An aspartate in a DTG motif, the signature of aspartic peptidases, is the most distinctive residue of this site. It belongs to the target, a Peptidase A2 domain-containing protein from a Cloacimonadota bacterium, and the binder is a nanobody of 112 residues. All structures and effects on binding described here come from prediction, and none from a laboratory measurement.

Target sequence: MTVEGYIHQDGTPFIDVLLEIPNFRIRRKVSFLIDTGSPVTILSERDARKLKLNFKKMKIADDAIMGLGGFAETYVLQDVRLHFISNGHMIDLSLHNLFVSKAVTQDEDIINQIPSLLGRDVLRNFMLLFDEKKGTVSLQKTAQ

Starting nanobody: EVQLVESGGGLVQAGGSLRLSCVASGISARLLVVAWYRQPPGNERDWVATIFRERTDYADSVKGRFTVSRDNAKNTLYLQMNSLEPEDTATYYCWDDLRRIWGQGTLVTVSS

Backbone model:
Amino acid sequence: MTVEGYIHQDGTPFIDVLLEIPNFRIRRKVSFLIDTGSPVTILSERDARKLKLNFKKMKIADDAIMGLGGFAETYVLQDVRLHFISNGHMIDLSLHNLFVSKAVTQDEDIINQIPSLLGRDVLRNFMLLFDEKKGTVSLQKTAQ
Amino acid sequence: EVQLVESGGGLVQAGGSLRLSCVASGISARLLVVAWYRQPPGNERDWVATIFRERTDYADSVKGRFTVSRDNAKNTLYLQMNSLEPEDTATYYCWDDLRRIWGQGTLVTVSS
Repeated sequence: MTVEGYIHQDGTPFIDVLLEIPNFRIRRKVSFLIDTGSPVTILSERDARKLKLNFKKMKIADDAIMGLGGFAETYVLQDVRLHFISNGHMIDLSLHNLFVSKAVTQDEDIINQIPSLLGRDVLRNFMLLFDEKKGTVSLQKTAQ
Repeated sequence: EVQLVESGGGLVQAGGSLRLSCVASGISARLLVVAWYRQPPGNERDWVATIFRERTDYADSVKGRFTVSRDNAKNTLYLQMNSLEPEDTATYYCWDDLRRIWGQGTLVTVSS
């Protein structure tokens, strides 16, 4: 089963995901940068704002979870669902922890450009096919 | 695997200049949201500057003295520090603000 993504004009791969956060009654499309360099999936401040998430209502990821030393604010949303929809097919994944990054800068133009990341915690469920020459990217669900 | 490695720290006289480097691997530097932080001895870490794409932002304490830049061909980010003061003495870190990845830090000592 294959879910198609797209290539941004700067060559970076993205995929649209229907993000479901039951505790906040959210079910909205979010475009994620496909990022094999990240061990975890991260919702950016830009996208958290678009979803109208209230940072004050989210659980703070502590140092033991993230190892950050406590100066950069990172939040966590628990028990979220990711729905990958392509060509009449749907692949549903549960994600125990979705991290939410609050930017350290106050510059709105920087914040508004930072994408959310789809990391290896999700990507390990798929074969990633990235063909920059053909301009295609997809996630393929394997039978195991 | 994304990794960030700082270099260029050392001992410098007050009023001097120093350029720090942060070499990225595992990702193009143009896709990084890089923040520079510093930790003075015995103190908390302080934000210094952020660069993403063509945008930069600076802490008030370093505005006009420090400049961040990126060299995509070398996959490297820079912090150019001018008019250094003893209060700038700290370990400087580059940090991927989105992916939560630290560099190891590089020590800058500014003597009077």

Numbering runs sequentially along each chain and follows no antibody scheme. At the start, the binder's CDR3 places R99 against that aspartate, target D35, and L98 against target I114, P115 and L117. CDR2 meets the target between T105 and I114, while framework residues cover target F71 and V104. Each variant is built from the template, meaning the best design so far, and compared with it. Swaps are always in the binder.

Variant S28N/L32N/R53Q gives a predicted gain in affinity. In CDR1, N28 brushes target D35 and T36, where serine has no lasting contact, and position 32 has no regular partner before or after. In CDR2, Q53 gives up the arginine's salt bridge with target D10 for a slight contact with target Q113. The pose shifts, and binder V2 gains a backbone-to-backbone hydrogen bond with target G37. No single swap can be credited from this result, and all three enter the template.

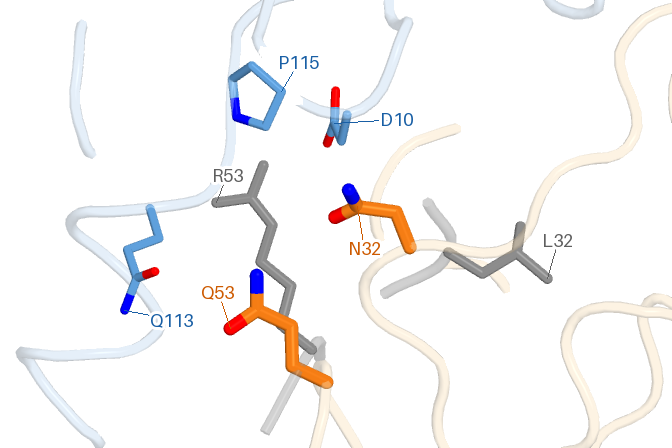
R53Q and L32N with target D10, Q113 and P115, showing old side chains in gray, new ones in orange and target residues in blue. These views use one predicted model apiece and draw its polar contacts as dashes; the description keeps to bonds found in a majority of the models.

The computed verdict on N32L/Q53D/R55S is greatly reduced binding. Contacts at positions 32 and 53 hardly change. In CDR2, S55 stays against target I110 and hydrogen bonds to target Q113, but the arginine's salt bridge with target D109 is gone, as is the backbone bond made by binder V2. Removing a positive charge and adding a negative one plausibly suits this acidic part of the target poorly, though the swaps cannot be separated here.

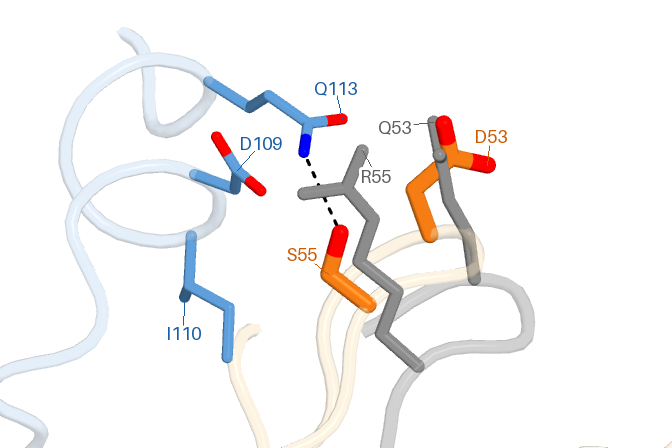
R55S and Q53D with target D109, I110 and Q113.

It would seem that R55N leaves predicted affinity lower. Asparagine keeps the contact with target I110 but cannot form the salt bridge with target D109. Because this swap stands alone, it gives cleaner evidence that a long, positive side chain is useful here, and the template keeps R55.

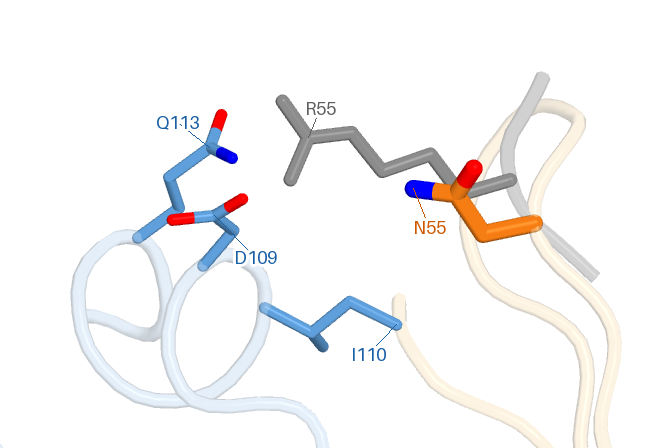
R55N with target D109, I110 and Q113.

When T50Y/R55Q/L98G is modeled, the complex is strongly destabilized. The binder cannot be placed reliably, so there are no new contacts to read. In the template, T50 of CDR2 grazes target V104, R55 pairs with target D109, and L98 rests on target P115 and L117. Losing both a charge and a hydrophobic side chain could explain the result, but a joint loss does not tell us what each swap does.

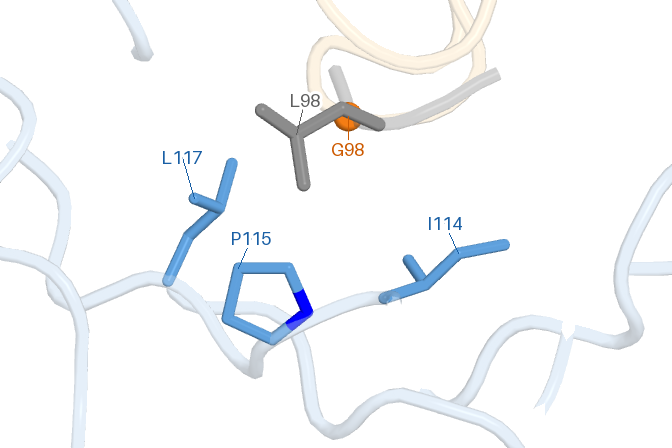
L98G, with the variant laid onto the template's pose, beside target I114, P115 and L117.

The binder bearing L98M outperforms the template in predicted binding. Methionine keeps the leucine's contacts with target P115 and L117 and also reaches target I114. Its longer, unbranched side chain probably follows this hydrophobic surface more closely. Elsewhere, binder R99 gains contact with target L117, and binder R30 hydrogen bonds to target T12. M98 is carried forward.

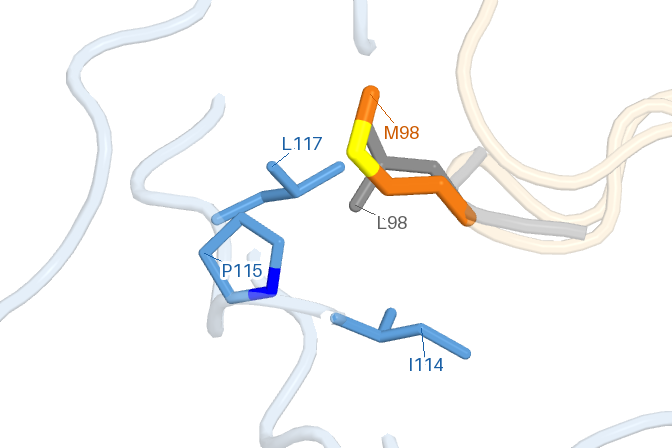
L98M with target I114, P115 and L117.

Variant V33L, assessed against the target, shows a large loss in predicted affinity. This CDR1 position lies against target I114 with either side chain, but with leucine the pose shifts. The framework gains contacts at target A72 and V104, while binder E1 loses its salt bridge with target R120 and binder V2 leaves target G37. In this template, the extra bulk seems to be accommodated by moving the whole binder.

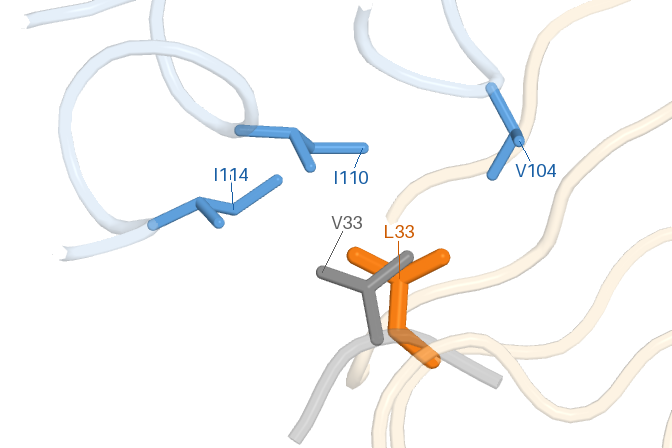
V33L with target V104, I110 and I114.

Variant N32M/R99K/R100T leads to a steep drop in predicted affinity. No dependable pose emerges, so only the old contacts can guide us. Binder N32 lightly meets target Q113, I114 and P115, and R99 pairs with target D35. Its CDR3 neighbor R100 lies along target I42, M66 and S101 and hydrogen bonds to target T74 and the nearby backbone. The arginines have the most to lose, although this variant isolates neither.

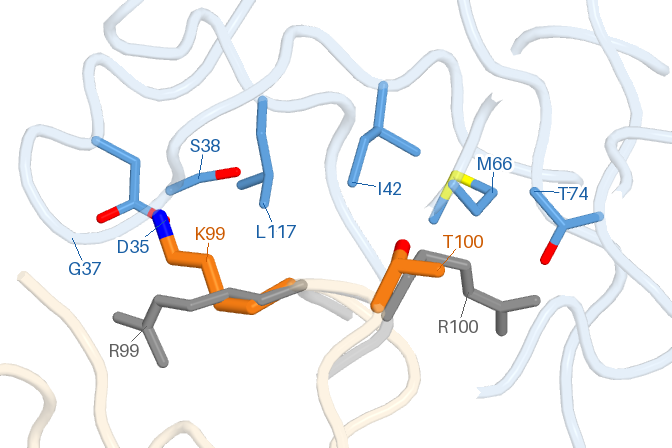
R100T and R99K, with the variant laid onto the template's pose, beside target D35, G37, S38, I42, M66, T74 and L117.

For F52D, the verdict of the prediction is reduced binding. The template's phenylalanine, in CDR2, sits against target I110 and Q113. The aspartate instead forms a salt bridge with target R28, with the binder in a different pose. A new salt bridge is therefore no assurance of progress, and this one apparently fails to repay the loss of the original arrangement.

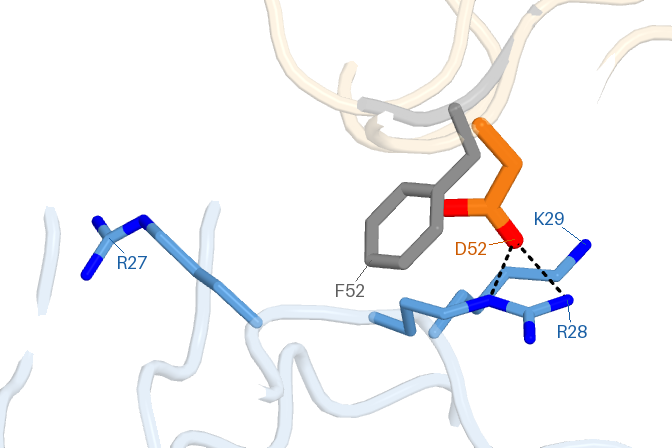
F52D, with the old binder laid onto the new pose, beside target R27, R28 and K29.

F52V appears to leave the computed affinity lower. Valine remains on target I110 but no longer reaches target Q113, and other contacts lapse, including the salbridge from binder R55 to target D109. Hydrophobic character alone seems insufficient at position 52, where the breadth of the ring probably matters too. F52 stays.

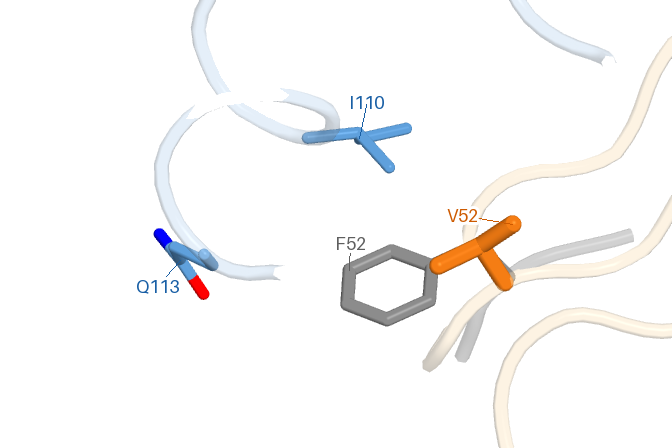
F52V with target I110 and Q113.

When E54G is modeled, the stability of the complex is essentially unaffected. Neither glutamate nor glycine at this CDR2 position makes a lasting contact with the target, a reminder that a residue can lie in a binding loop without joining the interface. The template keeps E54.

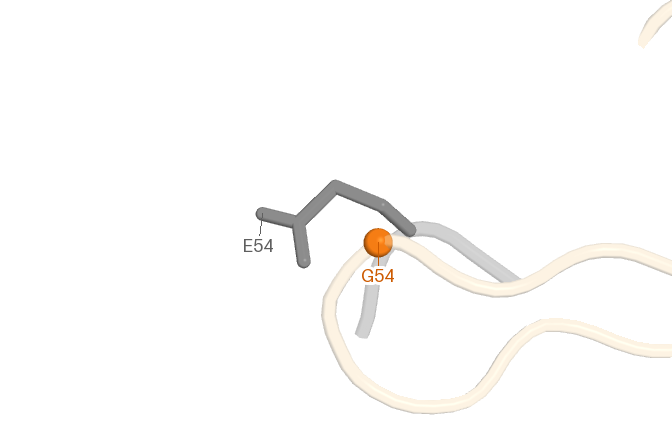
E54G, with no target residue close enough to be drawn.

The binder bearing V33L/Q53K/R55A falls far short of the template in predicted binding. L33 still meets target I114, and K53 only skims target Q113, as glutamine does. A55 retains contact with target I110 but loses the arginine's salt bridges with target D107 and D109, which the new lysine does not take over. Binder E1 and V2 also lose their partners, as with V33L alone, so the damage may have more than one source.

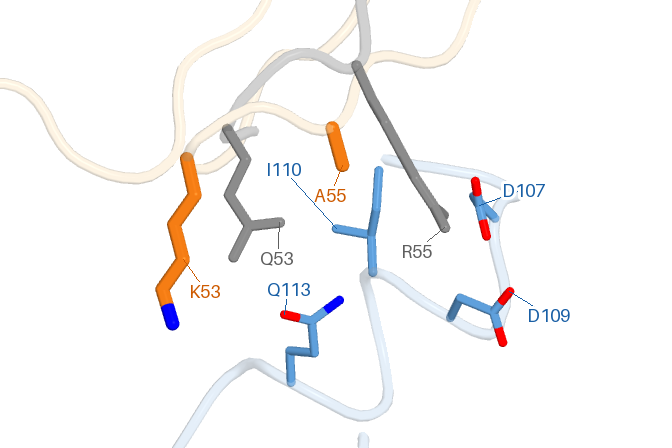
R55A and Q53K with target D107, D109, I110 and Q113.

Variant D57S, evaluated against the target, shows about the same predicted affinity. In the starting design this CDR2 aspartate contacts target T105 and D107, but in the present template it has no consistent partner, and serine finds none either. The swap is not kept.

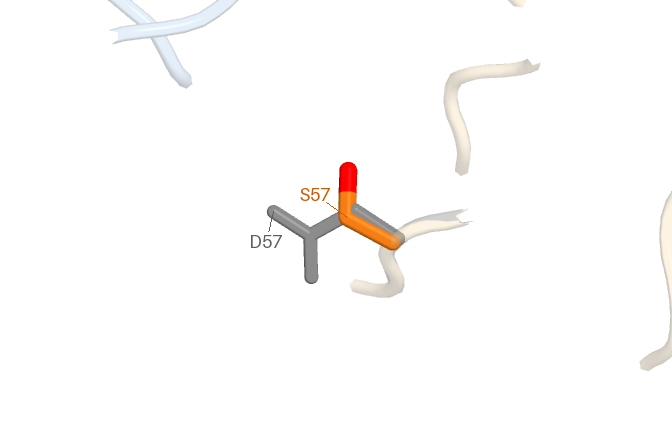
D57S, with no target residue near enough to be shown.

Variant T50Y brings a gain in predicted affinity. Threonine contacts only target V104, whereas tyrosine spreads across target V104, T105 and I110 and hydrogen bonds to T105. A ring with a polar tip suits such a mixed surface, and it apparently outweighs the loss of binder R30's bond to target T12 and binder R55's bridge to target D109. The earlier variant T50Y/R55Q/L98G thus contains a swap that can help when made alone. Y50 joins the template.

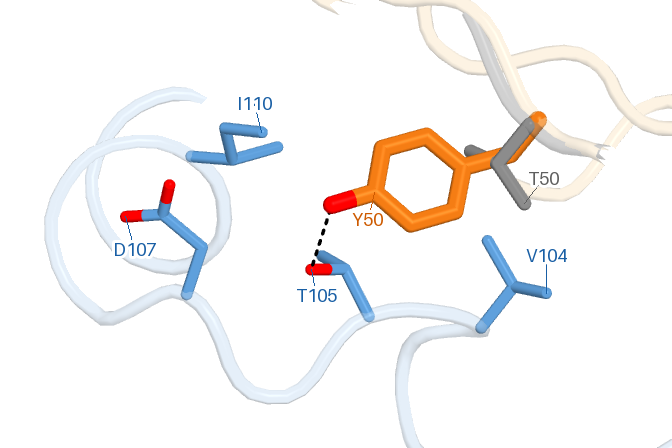
T50Y with target V104, T105, D107 and I110.

The modeled verdict on M98L is much weaker binding. Leucine still covers target P115 and L117, but the contact with target I114 disappears, as does that between binder R99 and target L117. Both are contacts that arrive with L98M, so the forward and reverse swaps agree in pointing to the reach of methionine. M98 remains.

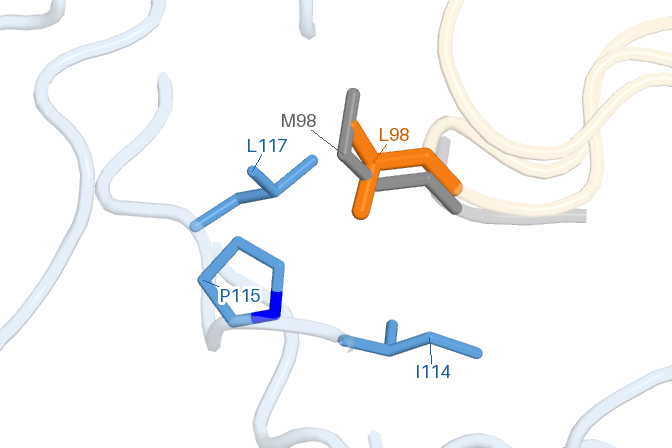
M98L with target I114, P115 and L117.

It would seem that Q53R lowers the expected affinity. Arginine turns a glancing contact with target Q113 into a hydrogen bond, but it does not recover its original salt bridge with target D10, and binder R99 loses contact with target L117. These small changes do not clearly explain the result. It does suggest that Q53, which stays, contributes to the gain in the first variant.

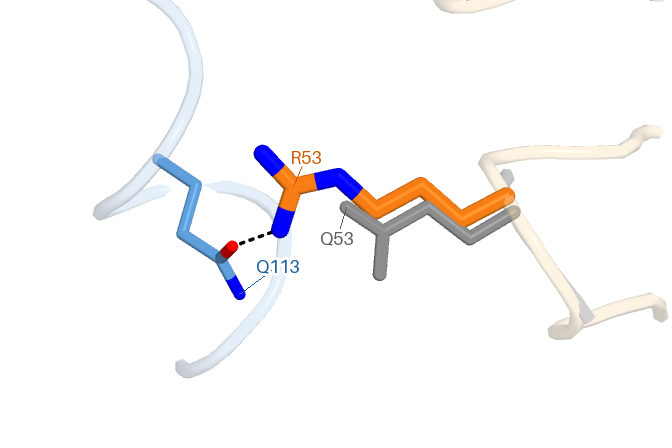
Q53R with target Q113.

With R99L modeled, the complex is severely destabilized. The template's arginine forms a salt bridge with target D35 and leans on target S38 and L117, while the leucine variant has no trustworthy placement. Leucine offers no charge to pair with the aspartate, so the likely inference is that this pairing helps anchor the binder.

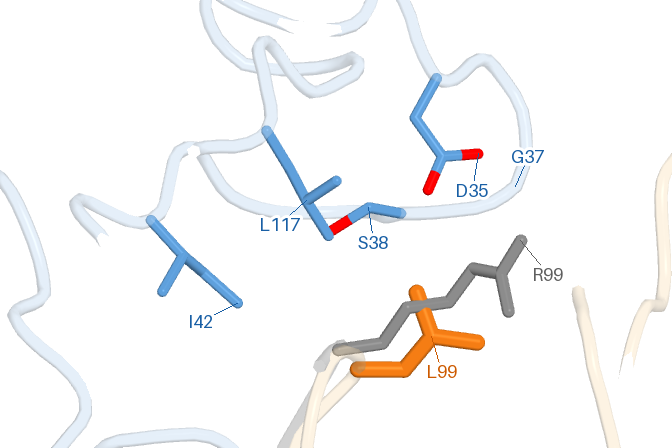
R99L with target D35, G37, S38, I42 and L117.

The binder bearing R100T is predicted to underperform the template by a wide margin. Arginine runs along target I42, M66 and S101 and hydrogen bonds to target T74 and the backbone of target A72, E73 and K102. Threonine keeps only the contact with I42, and binder Y50 and D97 lose contacts as well. The pocket appears to need both the length of arginine and the hydrogen bond donors at its tip.

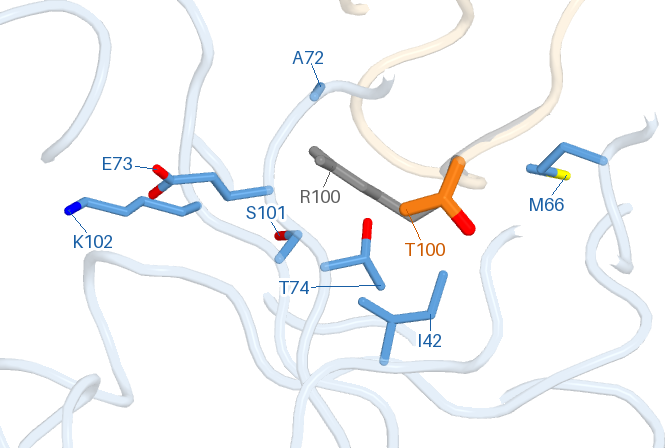
R100T with target I42, M66, A72, E73, T74, S101 and K102.

Variant V33L, assessed on the present template, shows a gain in predicted affinity. Valine touches only target I114, while leucine now spans target V104, I110 and I114. The same swap is strongly unfavorable earlier, and the two templates differ only by T50Y. Since Y50 also contacts target V104 and I110, it may steady the pose so that leucine fills space without displacing the binder. L33 is kept.

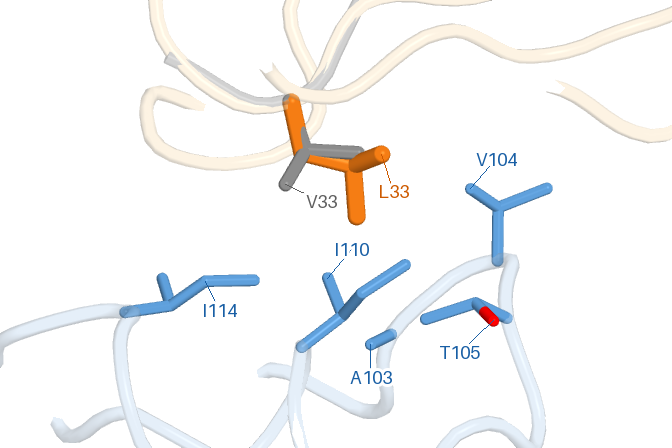
V33L with target A103, V104, T105, I110 and I114.

The best design overall carries S28N/L32N/V33L/T50Y/R53Q/L98M and is predicted, with a confident interface, to bind far better than the starting nanobody.

Final sequence: EVQLVESGGGLVQAGGSLRLSCVASGINARLNLVAWYRQPPGNERDWVAYIFQERTDYADSVKGRFTVSRDNAKNTLYLQMNSLEPEDTATYYCWDDMRRIWGQGTLVTVSS

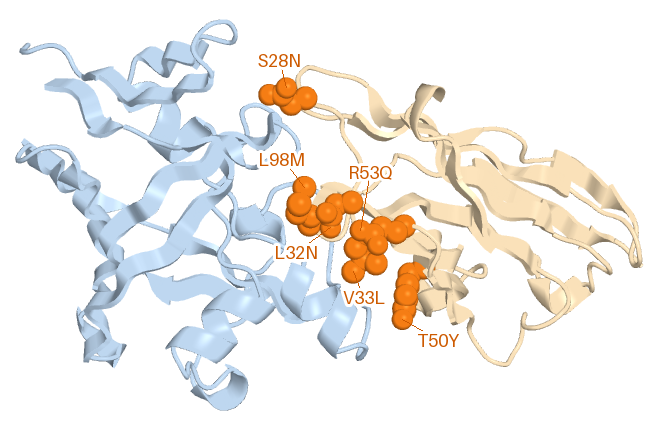
The whole final complex, with the target in pale blue, the binder in pale orange and side chains that differ from the start as orange spheres.

The predictions favor a binder anchored by CDR3. It should have arginine at 99 to pair with target D35, arginine at 100 to reach the backbone around target A72, E73 and K102, and a long, flexible methionine at 98 across target I114, P115 and L117.

On the hydrophobic patch formed by target V104, I110 and I114, they favor aromatic Y50 and F52 together with L33, although the leucine helps only once the tyrosine is present. Beside acidic target D107 and D109 they favor a positive R55, and at binder position 53 glutamine does better than arginine. The best design also retains the contacts of binder E1 and V2 with target R120 and G37, while binder positions 54 and 57 are indifferent to the swaps tried.

The changes to avoid, by these predictions, are replacing the binder's arginines at 55, 99 or 100 with shorter neutral residues, putting a small or acidic residue at 52, shortening the side chain at 98, and enlarging 33 without tyrosine at 50.